# Mutating a minibinder against a barrier-to-autointegration factor-like protein

The target is the barrier-to-autointegration factor-like protein from Percomorphaceae.

Target sequence: MAGFLLFHRPSSQRGPSCSSRCFPGLSMSSTTQKHRDFVGEPMGDKSVTALSGIGATLGEKLRQQGFDKAYVVLGQFLLLKKDPEMFSEWLKDASGANGRQAAVCTQCLREWSDAFL

Starting binder sequence: SRRERRRAVIRQLKGMLRVEERRLRRSGHPMAGPLIMLIFRAMDLLDEFDRTGDEDIYVEAYGILGFVENN

Backbone model:
Amino acid sequence: MAGFLLFHRPSSQRGPSCSSRCFPGLSMSSTTQKHRDFVGEPMGDKSVTALSGIGATLGEKLRQQGFDKAYVVLGQFLLLKKDPEMFSEWLKDASGANGRQAAVCTQCLREWSDAFL
Amino acid sequence: SRRERRRAVIRQLKGMLRVEERRLRRSGHPMAGPLIMLIFRAMDLLDEFDRTGDEDIYVEAYGILGFVENN
């Protein structure tokens, strides 16, 4: 069942401006304690808000979409073959995340999956 | 090692599946039988994931847990 979900594709928009990719502050030199806590152990049954970049507001929007646990969001990431751009676009569409929040969460899931899978 | 970390993930997920099995057996849930059968399927998938490292199998097993937890 869950492995057969058809997830939202990026909208018909495609060629974003290249200058927006050259972010300041996309990645922080001091990874937050939240990030370190998440990637340091199996995620178990943790809430979606345990993911780095996902606070109460984004988490509530994700819960409304059926993504109430971090592992469900990981499932989406894996279904998109860990493609960071596709996952980030999906996350923005599903939760309203901005580019920074999506990038942080994407990196969190990538590091977790590299460590544990 | 990566193998040990994978087994830690599998052990944790199996533990969560066992918690759900006990809940279903106690609850009188009208769909407990079918849901418990899905739990056993997920256990088998995790054994296959241990052998193969195939992430698609892991996704299926986690999908079963999510479905069962929501029922």

All structures and binding effects described here are computed, not measured.

## Step 1: Y62->F

Does Y62->F make the binder less sticky toward the target?

Yes, it is predicted to be less sticky. Y62, on binder helix 3, rests against the target's Y71. Phenylalanine keeps the ring and drops only the hydroxyl, yet the variant cannot be placed on the target reliably. The tyrosine shows no hydrogen bond to the target, so the contacts do not explain the loss. Y62 stays.

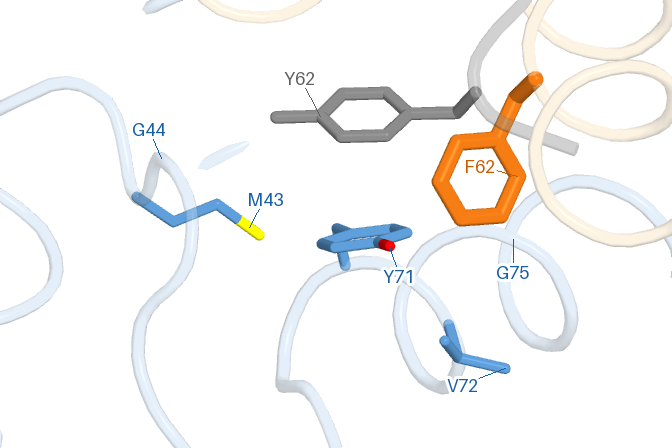
Y62->F, with the old side chain in gray, the new one in orange, and target residues including M43, Y71 and V72 in blue. Dashes in these pictures mark polar contacts in a single prediction; the text goes by what most predictions agree on, which may be fewer bonds.

## Step 2: R5->F

Does R5->F reduce the binder's affinity for the target?

Yes, predicted affinity falls sharply. R5, on binder helix 1, lies against the target's A115 and F116 and hydrogen-bonds to the backbone of A115. With phenylalanine, no dependable bound structure emerges. A ring offers nonpolar surface but cannot donate that hydrogen bond, which suggests that arginine's polar tip matters here. The mutation is dropped.

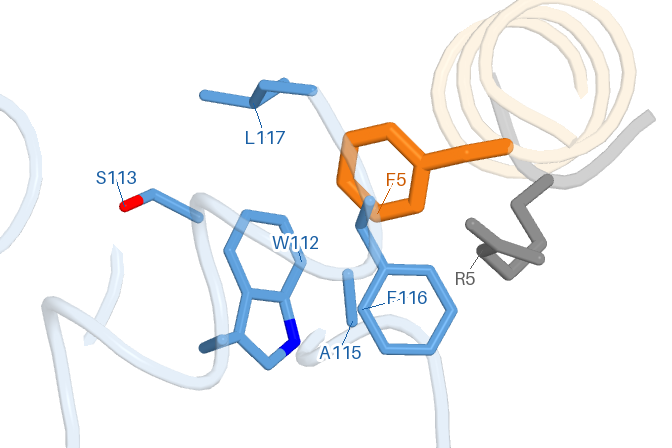
R5->F, laid onto the earlier design's pose, near target residues W112, A115, F116 and L117.

## Step 3: G63->A

Would the G63->A variant bind more weakly than the best design so far, or more strongly?

Probably neither; the two are predicted to be roughly equal. Position 63 is on binder helix 3, and neither glycine nor alanine keeps a lasting contact with the target. Alanine generally suits a helix better, but that brings no visible benefit here. The starting design remains the best so far.

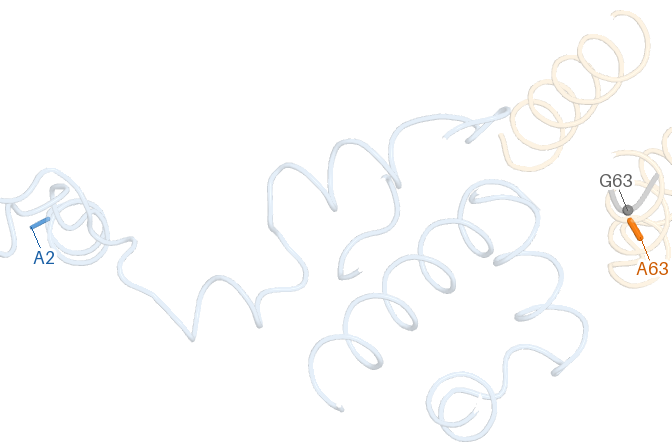
G63->A, shown with target residue A2.

## Step 4: L65->K

Is L65->K worth making?

Not for binding, where no real change is expected. L65, on binder helix 3, leans on the target's Y71. Lysine instead hydrogen-bonds to that tyrosine and forms a salt bridge with the target's D45. Polar groups must shed water to pair up, so the new bonds may only make up for the nonpolar contact that is lost. L65 is retained.

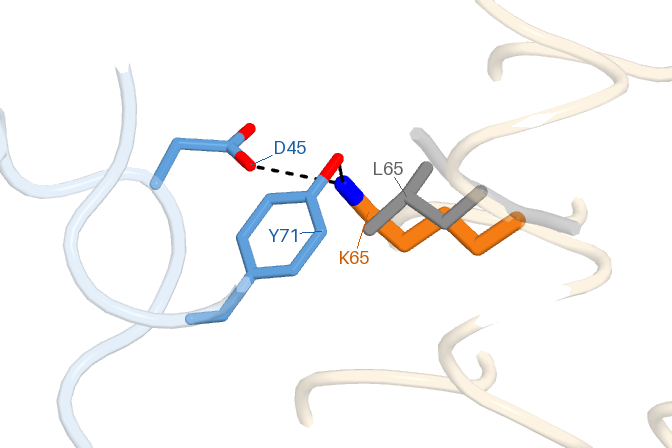
L65->K beside target residues D45 and Y71.

## Step 5: Y62->M

What is the expected affinity change for Y62->M?

A large increase. Where the binder's tyrosine meets only the target's Y71, methionine reaches both Y71 and L74. An unfavorable approach between two negative charges, the binder's E69 and the target's D45, also disappears.

Since phenylalanine fares poorly at this position, being nonpolar is evidently not enough. A slimmer, more flexible side chain probably fits this target helix better than a rigid ring. Y62->M is carried forward.

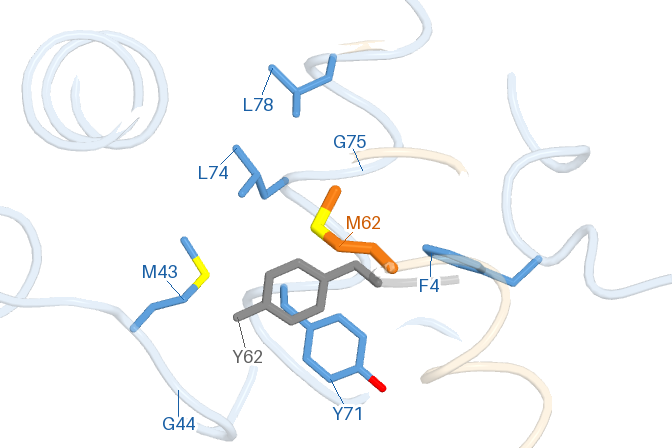
Y62->M among target residues including Y71, L74, G75 and L78.

## Step 6: F67->V

With F67->V, does the binder hold the target less tightly?

No, the modelled hold is about the same. F67, on binder helix 3, sits against A2 near the target's N-terminus, whereas valine only grazes the target's L6. The binder's M62 also loses touch with the target's Y71, at no evident cost. The contact with the N-terminus seems to contribute little. The mutation is not kept.

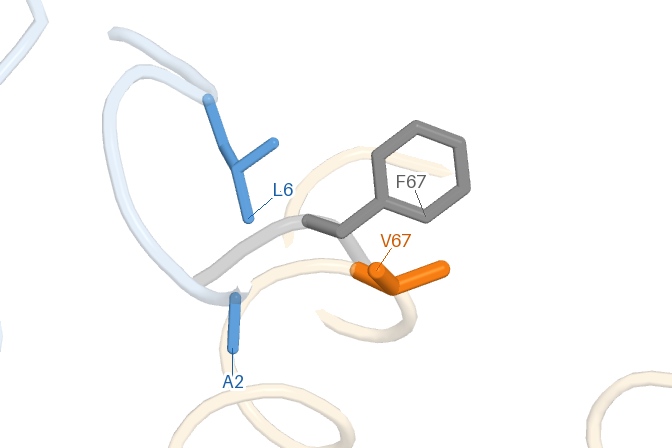
F67->V with target residues A2 and L6.

## Step 7: R2->E + R41->F + V59->I + I64->M

Does R2->E + R41->F + V59->I + I64->M lower affinity?

Yes, computed affinity drops a long way, and the variant finds no convincing position on the target. In the best design so far, R2 on helix 1 hydrogen-bonds to the backbone of the target's D114 and touches its L117. On helix 3, V59 meets the target's L78 and I64 brushes its F4. R41, on helix 2, has no regular partner.

Reversing the charge at position 2 could be costly so near the target's acidic D114 and C-terminus, and isoleucine could crowd its L78. No single mutation can be blamed, however, and all four are discarded.

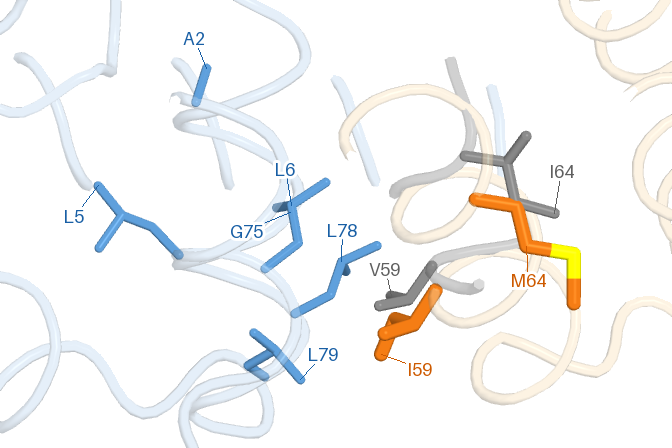
V59->I + I64->M, with target residues including L5, L6, L78 and L79.

## Step 8: E55->W

Would E55->W bind more weakly or more strongly than the best design so far?

Much more weakly, according to the prediction. E55, on binder helix 3, forms a salt bridge with the target's K82, while tryptophan merely lies against that lysine. Elsewhere, the binder's R2 loses its hydrogen bond to the target's D114 backbone, and the binder's E69 again comes close to the target's like-charged D45.

The missing salt bridge may be only part of the cause, since these distant changes suggest that the bulky ring disturbs how the binder sits. E55 stays.

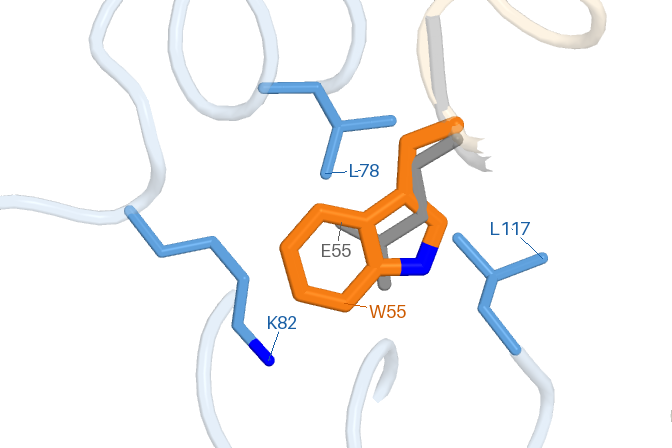
E55->W near target residues L78, K82 and L117.

## Step 9: G63->L

How about G63->L: is it worthwhile?

Not for binding, which is predicted to stay level. G63, on binder helix 3, only skims the target's F4, and leucine finds no lasting contact despite its greater reach. Together with the alanine result, this suggests a tolerant position that adds little to the interface. Glycine remains.

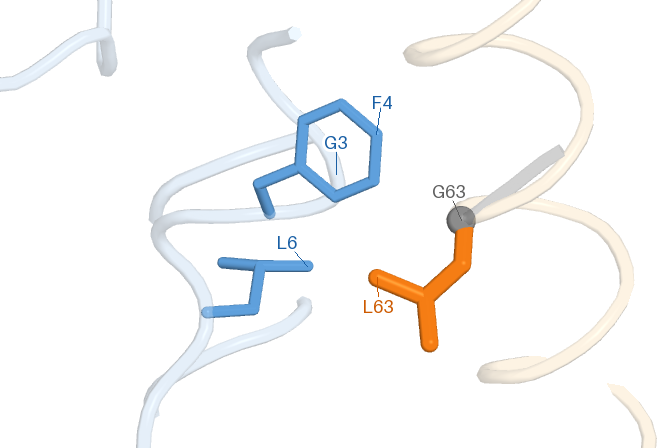
G63->L with target residues G3, F4 and L6.

## Step 10: V9->L

What change in affinity is expected from V9->L?

A decrease. V9, on binder helix 1, sits in a nonpolar patch formed by the target's P42, W112 and F116. Leucine touches the same residues, so the contacts alone do not account for the decline. Its shape may fit less comfortably while bringing no new partner within reach. The mutation is set aside.

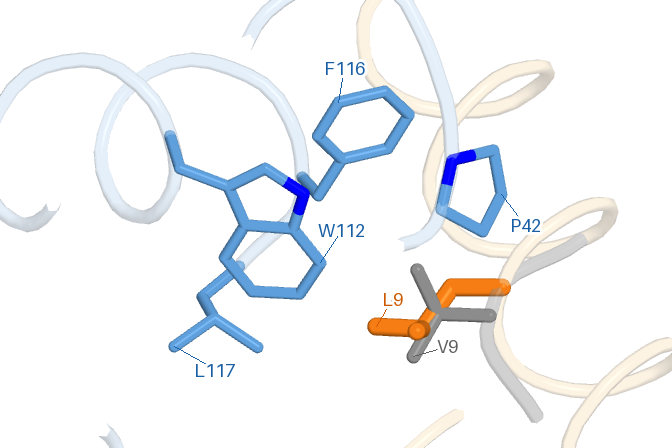
V9->L against target residues P42, W112, F116 and L117.

## Step 11: G66->H

Does the binder become less sticky with G66->H?

No, it is predicted to become far stickier. The binder's G66, on helix 3, offers only a hydrogen bond from its backbone to the target's Y71. Histidine preserves this bond, adds another to the target's D68, and settles against its Y71 and V72.

A side chain able both to pack and to hydrogen-bond probably makes use of surface that glycine leaves bare. The gain comes even though the binder's R2 lets go of the target's D114 and L117, and the binder's Y58 parts from the target's L78. H66 joins M62 in the best design so far.

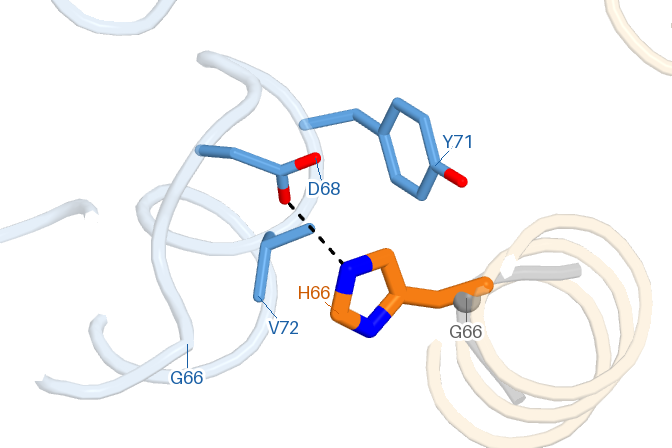
The binder's G66->H beside target residues G66, D68, Y71 and V72.

## Step 12: V9->F + V19->R + Y58->L + H66->S

Does V9->F + V19->R + Y58->L + H66->S reduce affinity for the target?

No, predicted affinity increases. On binder helix 1, F9 keeps the target's P42 and W112, gives up F116, and reaches M43, L74 and L117. R19 forms a salt bridge with the target's D45, where valine has no stable partner. On helix 3, L58 touches the target's L78 as well as the L117 that tyrosine contacts. S66 retains the backbone hydrogen bond and packing with the target's Y71, but loses D68 and V72.

Other binder residues adjust too. R2 regains the target's L117, E55 meets its L78 and E69 pairs with its K69, while V59 leaves its L79. Broader nonpolar contact and better charge pairing plausibly outweigh the losses, though no mutation can be credited alone. All four are carried forward.

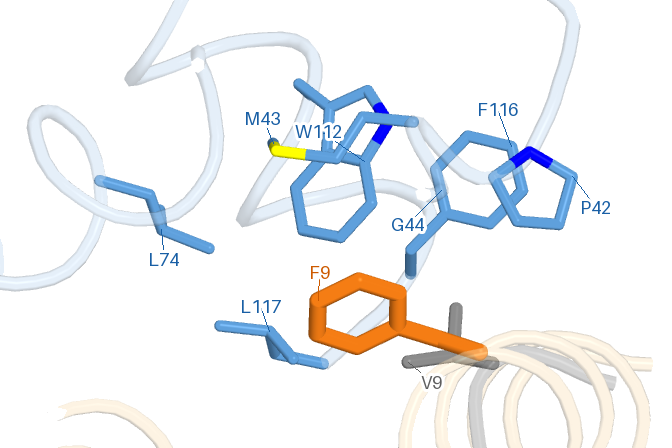
V9->F among target residues including P42, M43, L74, W112 and L117.

## Step 13: R5->Y + M16->K + D56->E + E69->F

Would R5->Y + M16->K + D56->E + E69->F weaken binding or strengthen it?

It is predicted to weaken binding greatly, leaving no trustworthy model of the complex. Each replaced residue has a role at the interface. On binder helix 1, R5 holds the target's A115 and F116, and M16 covers its G44, D45 and Y71. On helix 3, D56 pairs with the target's K81, and E69 pairs with its K69 while also bonding to and resting on its Y71.

A ring at position 5 recalls step 2, but any of the other mutations could contribute. None is kept.

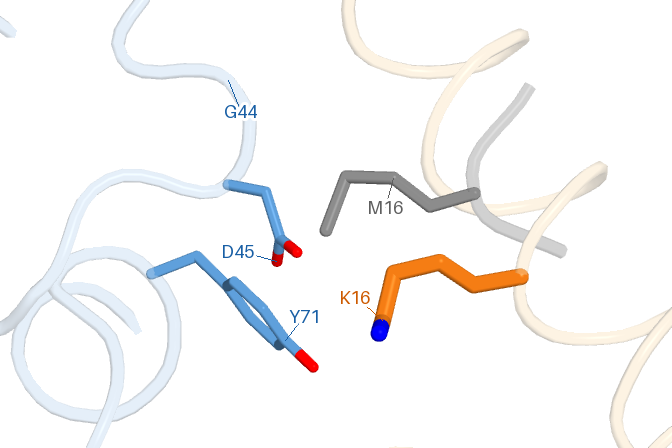
M16->K near target residues G44, D45 and Y71.

## Step 14: F49->Y

Is there anything to gain from F49->Y?

Not in binding; little change is expected. F49, on binder helix 2, lies against the target's L117, which the more polar tyrosine hardly reaches. The binder's R2 and E55 also slip away from the target's L117 and L78, respectively. These contacts seem to have some slack. F49 stays.

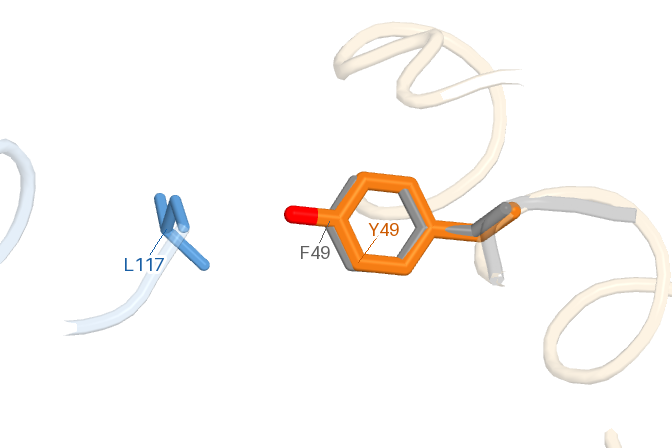
F49->Y beside target residue L117.

## Step 15: L24->F + H29->D + M62->L + S66->H

What is the expected affinity change for L24->F + H29->D + M62->L + S66->H?

None to speak of. Binder positions 24, on helix 1, and 29, in a loop, make no lasting target contact before or after. Leucine at 62 meets the target's Y71 and L74, as methionine does. Histidine at 66 keeps the target's Y71, recovers D68 and V72, and hydrogen-bonds to the backbone of the target's own G66.

Meanwhile, the binder's E69 loses its salt bridge with the target's K69 and comes near the negative D45 of the target. Gains and losses may cancel, and the best design so far is unchanged.

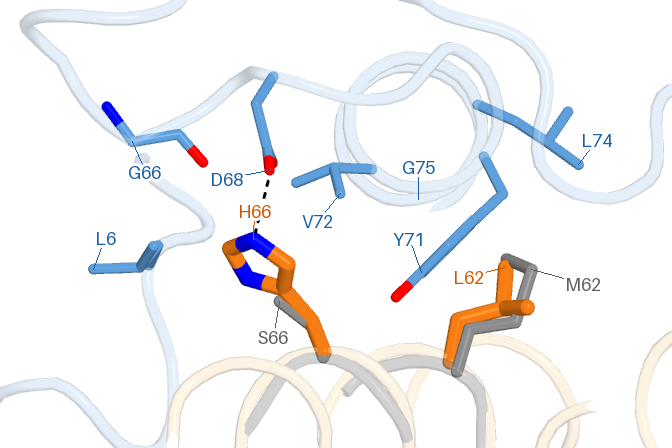
S66->H + M62->L, with the old binder laid onto the new pose, near target residues including G66, D68, Y71, V72 and L74.

## Step 16: F9->W + G28->S + E55->S + M62->L

With F9->W + G28->S + E55->S + M62->L, is the binder less sticky?

No, it is predicted to be about equally sticky. W9 reaches the same target residues as F9, and position 28, in a binder loop, still has no regular partner. L62 keeps the target's Y71 but not its L74, and S55 gives up the target's L78 and K82. The binder's V59 picks up the target's F7, while its E69 separates from the target's K69.

In this combination the salt bridge at 55 is dispensable, which hints that tryptophan's bulk matters in step 8, although compensation by the other mutations is possible. The set is not adopted.

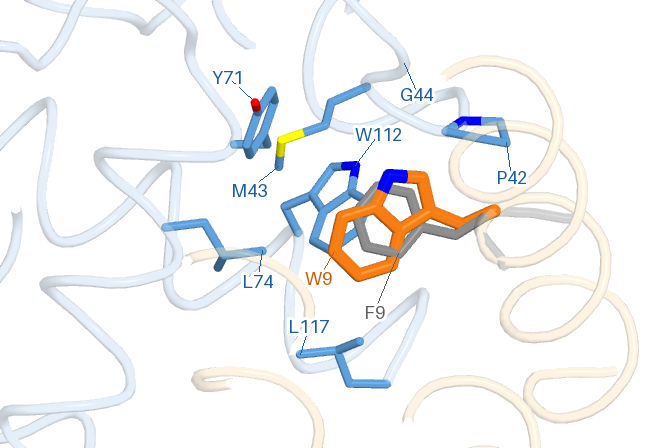
F9->W, with the old binder laid onto the new pose, among target residues including P42, M43, L74, W112 and L117.

## Which design is best overall?

It is the design from step 12, predicted to bind far better than the start and with a confidently modelled interface. Its net mutations are V9->F + V19->R + Y58->L + Y62->M + G66->S.

Final binder sequence: SRRERRRAFIRQLKGMLRREERRLRRSGHPMAGPLIMLIFRAMDLLDEFDRTGDEDILVEAMGILSFVENN

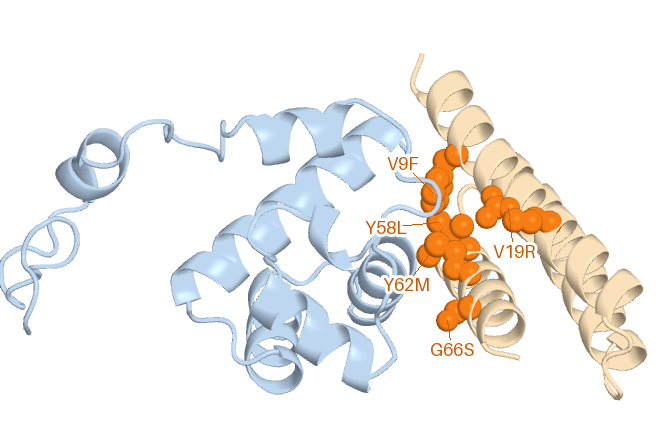
The final complex, with the target in pale blue, the binder in pale orange, and side chains that differ from the start as orange spheres.

## What does this target want from a binder?

The predictions favor a nonpolar center built from binder helices 1 and 3. The clearest evidence lies around the target's Y71. Binder position 62 does well with methionine, which also reaches the target's L74, and accepts leucine in combinations. Position 66 gains greatly from histidine in place of glycine, and serine serves there in the best combination. That combination also puts phenylalanine at 9, against the target's P42, M43 and W112, and leucine at 58, against its L78 and L117.

Around this center, the predictions favor matching polar groups. Binder arginines 5 and 6 hydrogen-bond to the backbone at the target's C-terminal end. The binder's R19, E55, D56 and E69 pair with the target's D45, K82, K81 and K69, respectively, though an added salt bridge does not guarantee a gain.

The predictions argue against an aromatic ring at 5 or 62, tryptophan at 55 and leucine at 9, and suggest keeping negative charge away from the target's D45. The mutations tried at binder positions 63 and 67, near the target's N-terminus, make little predicted difference.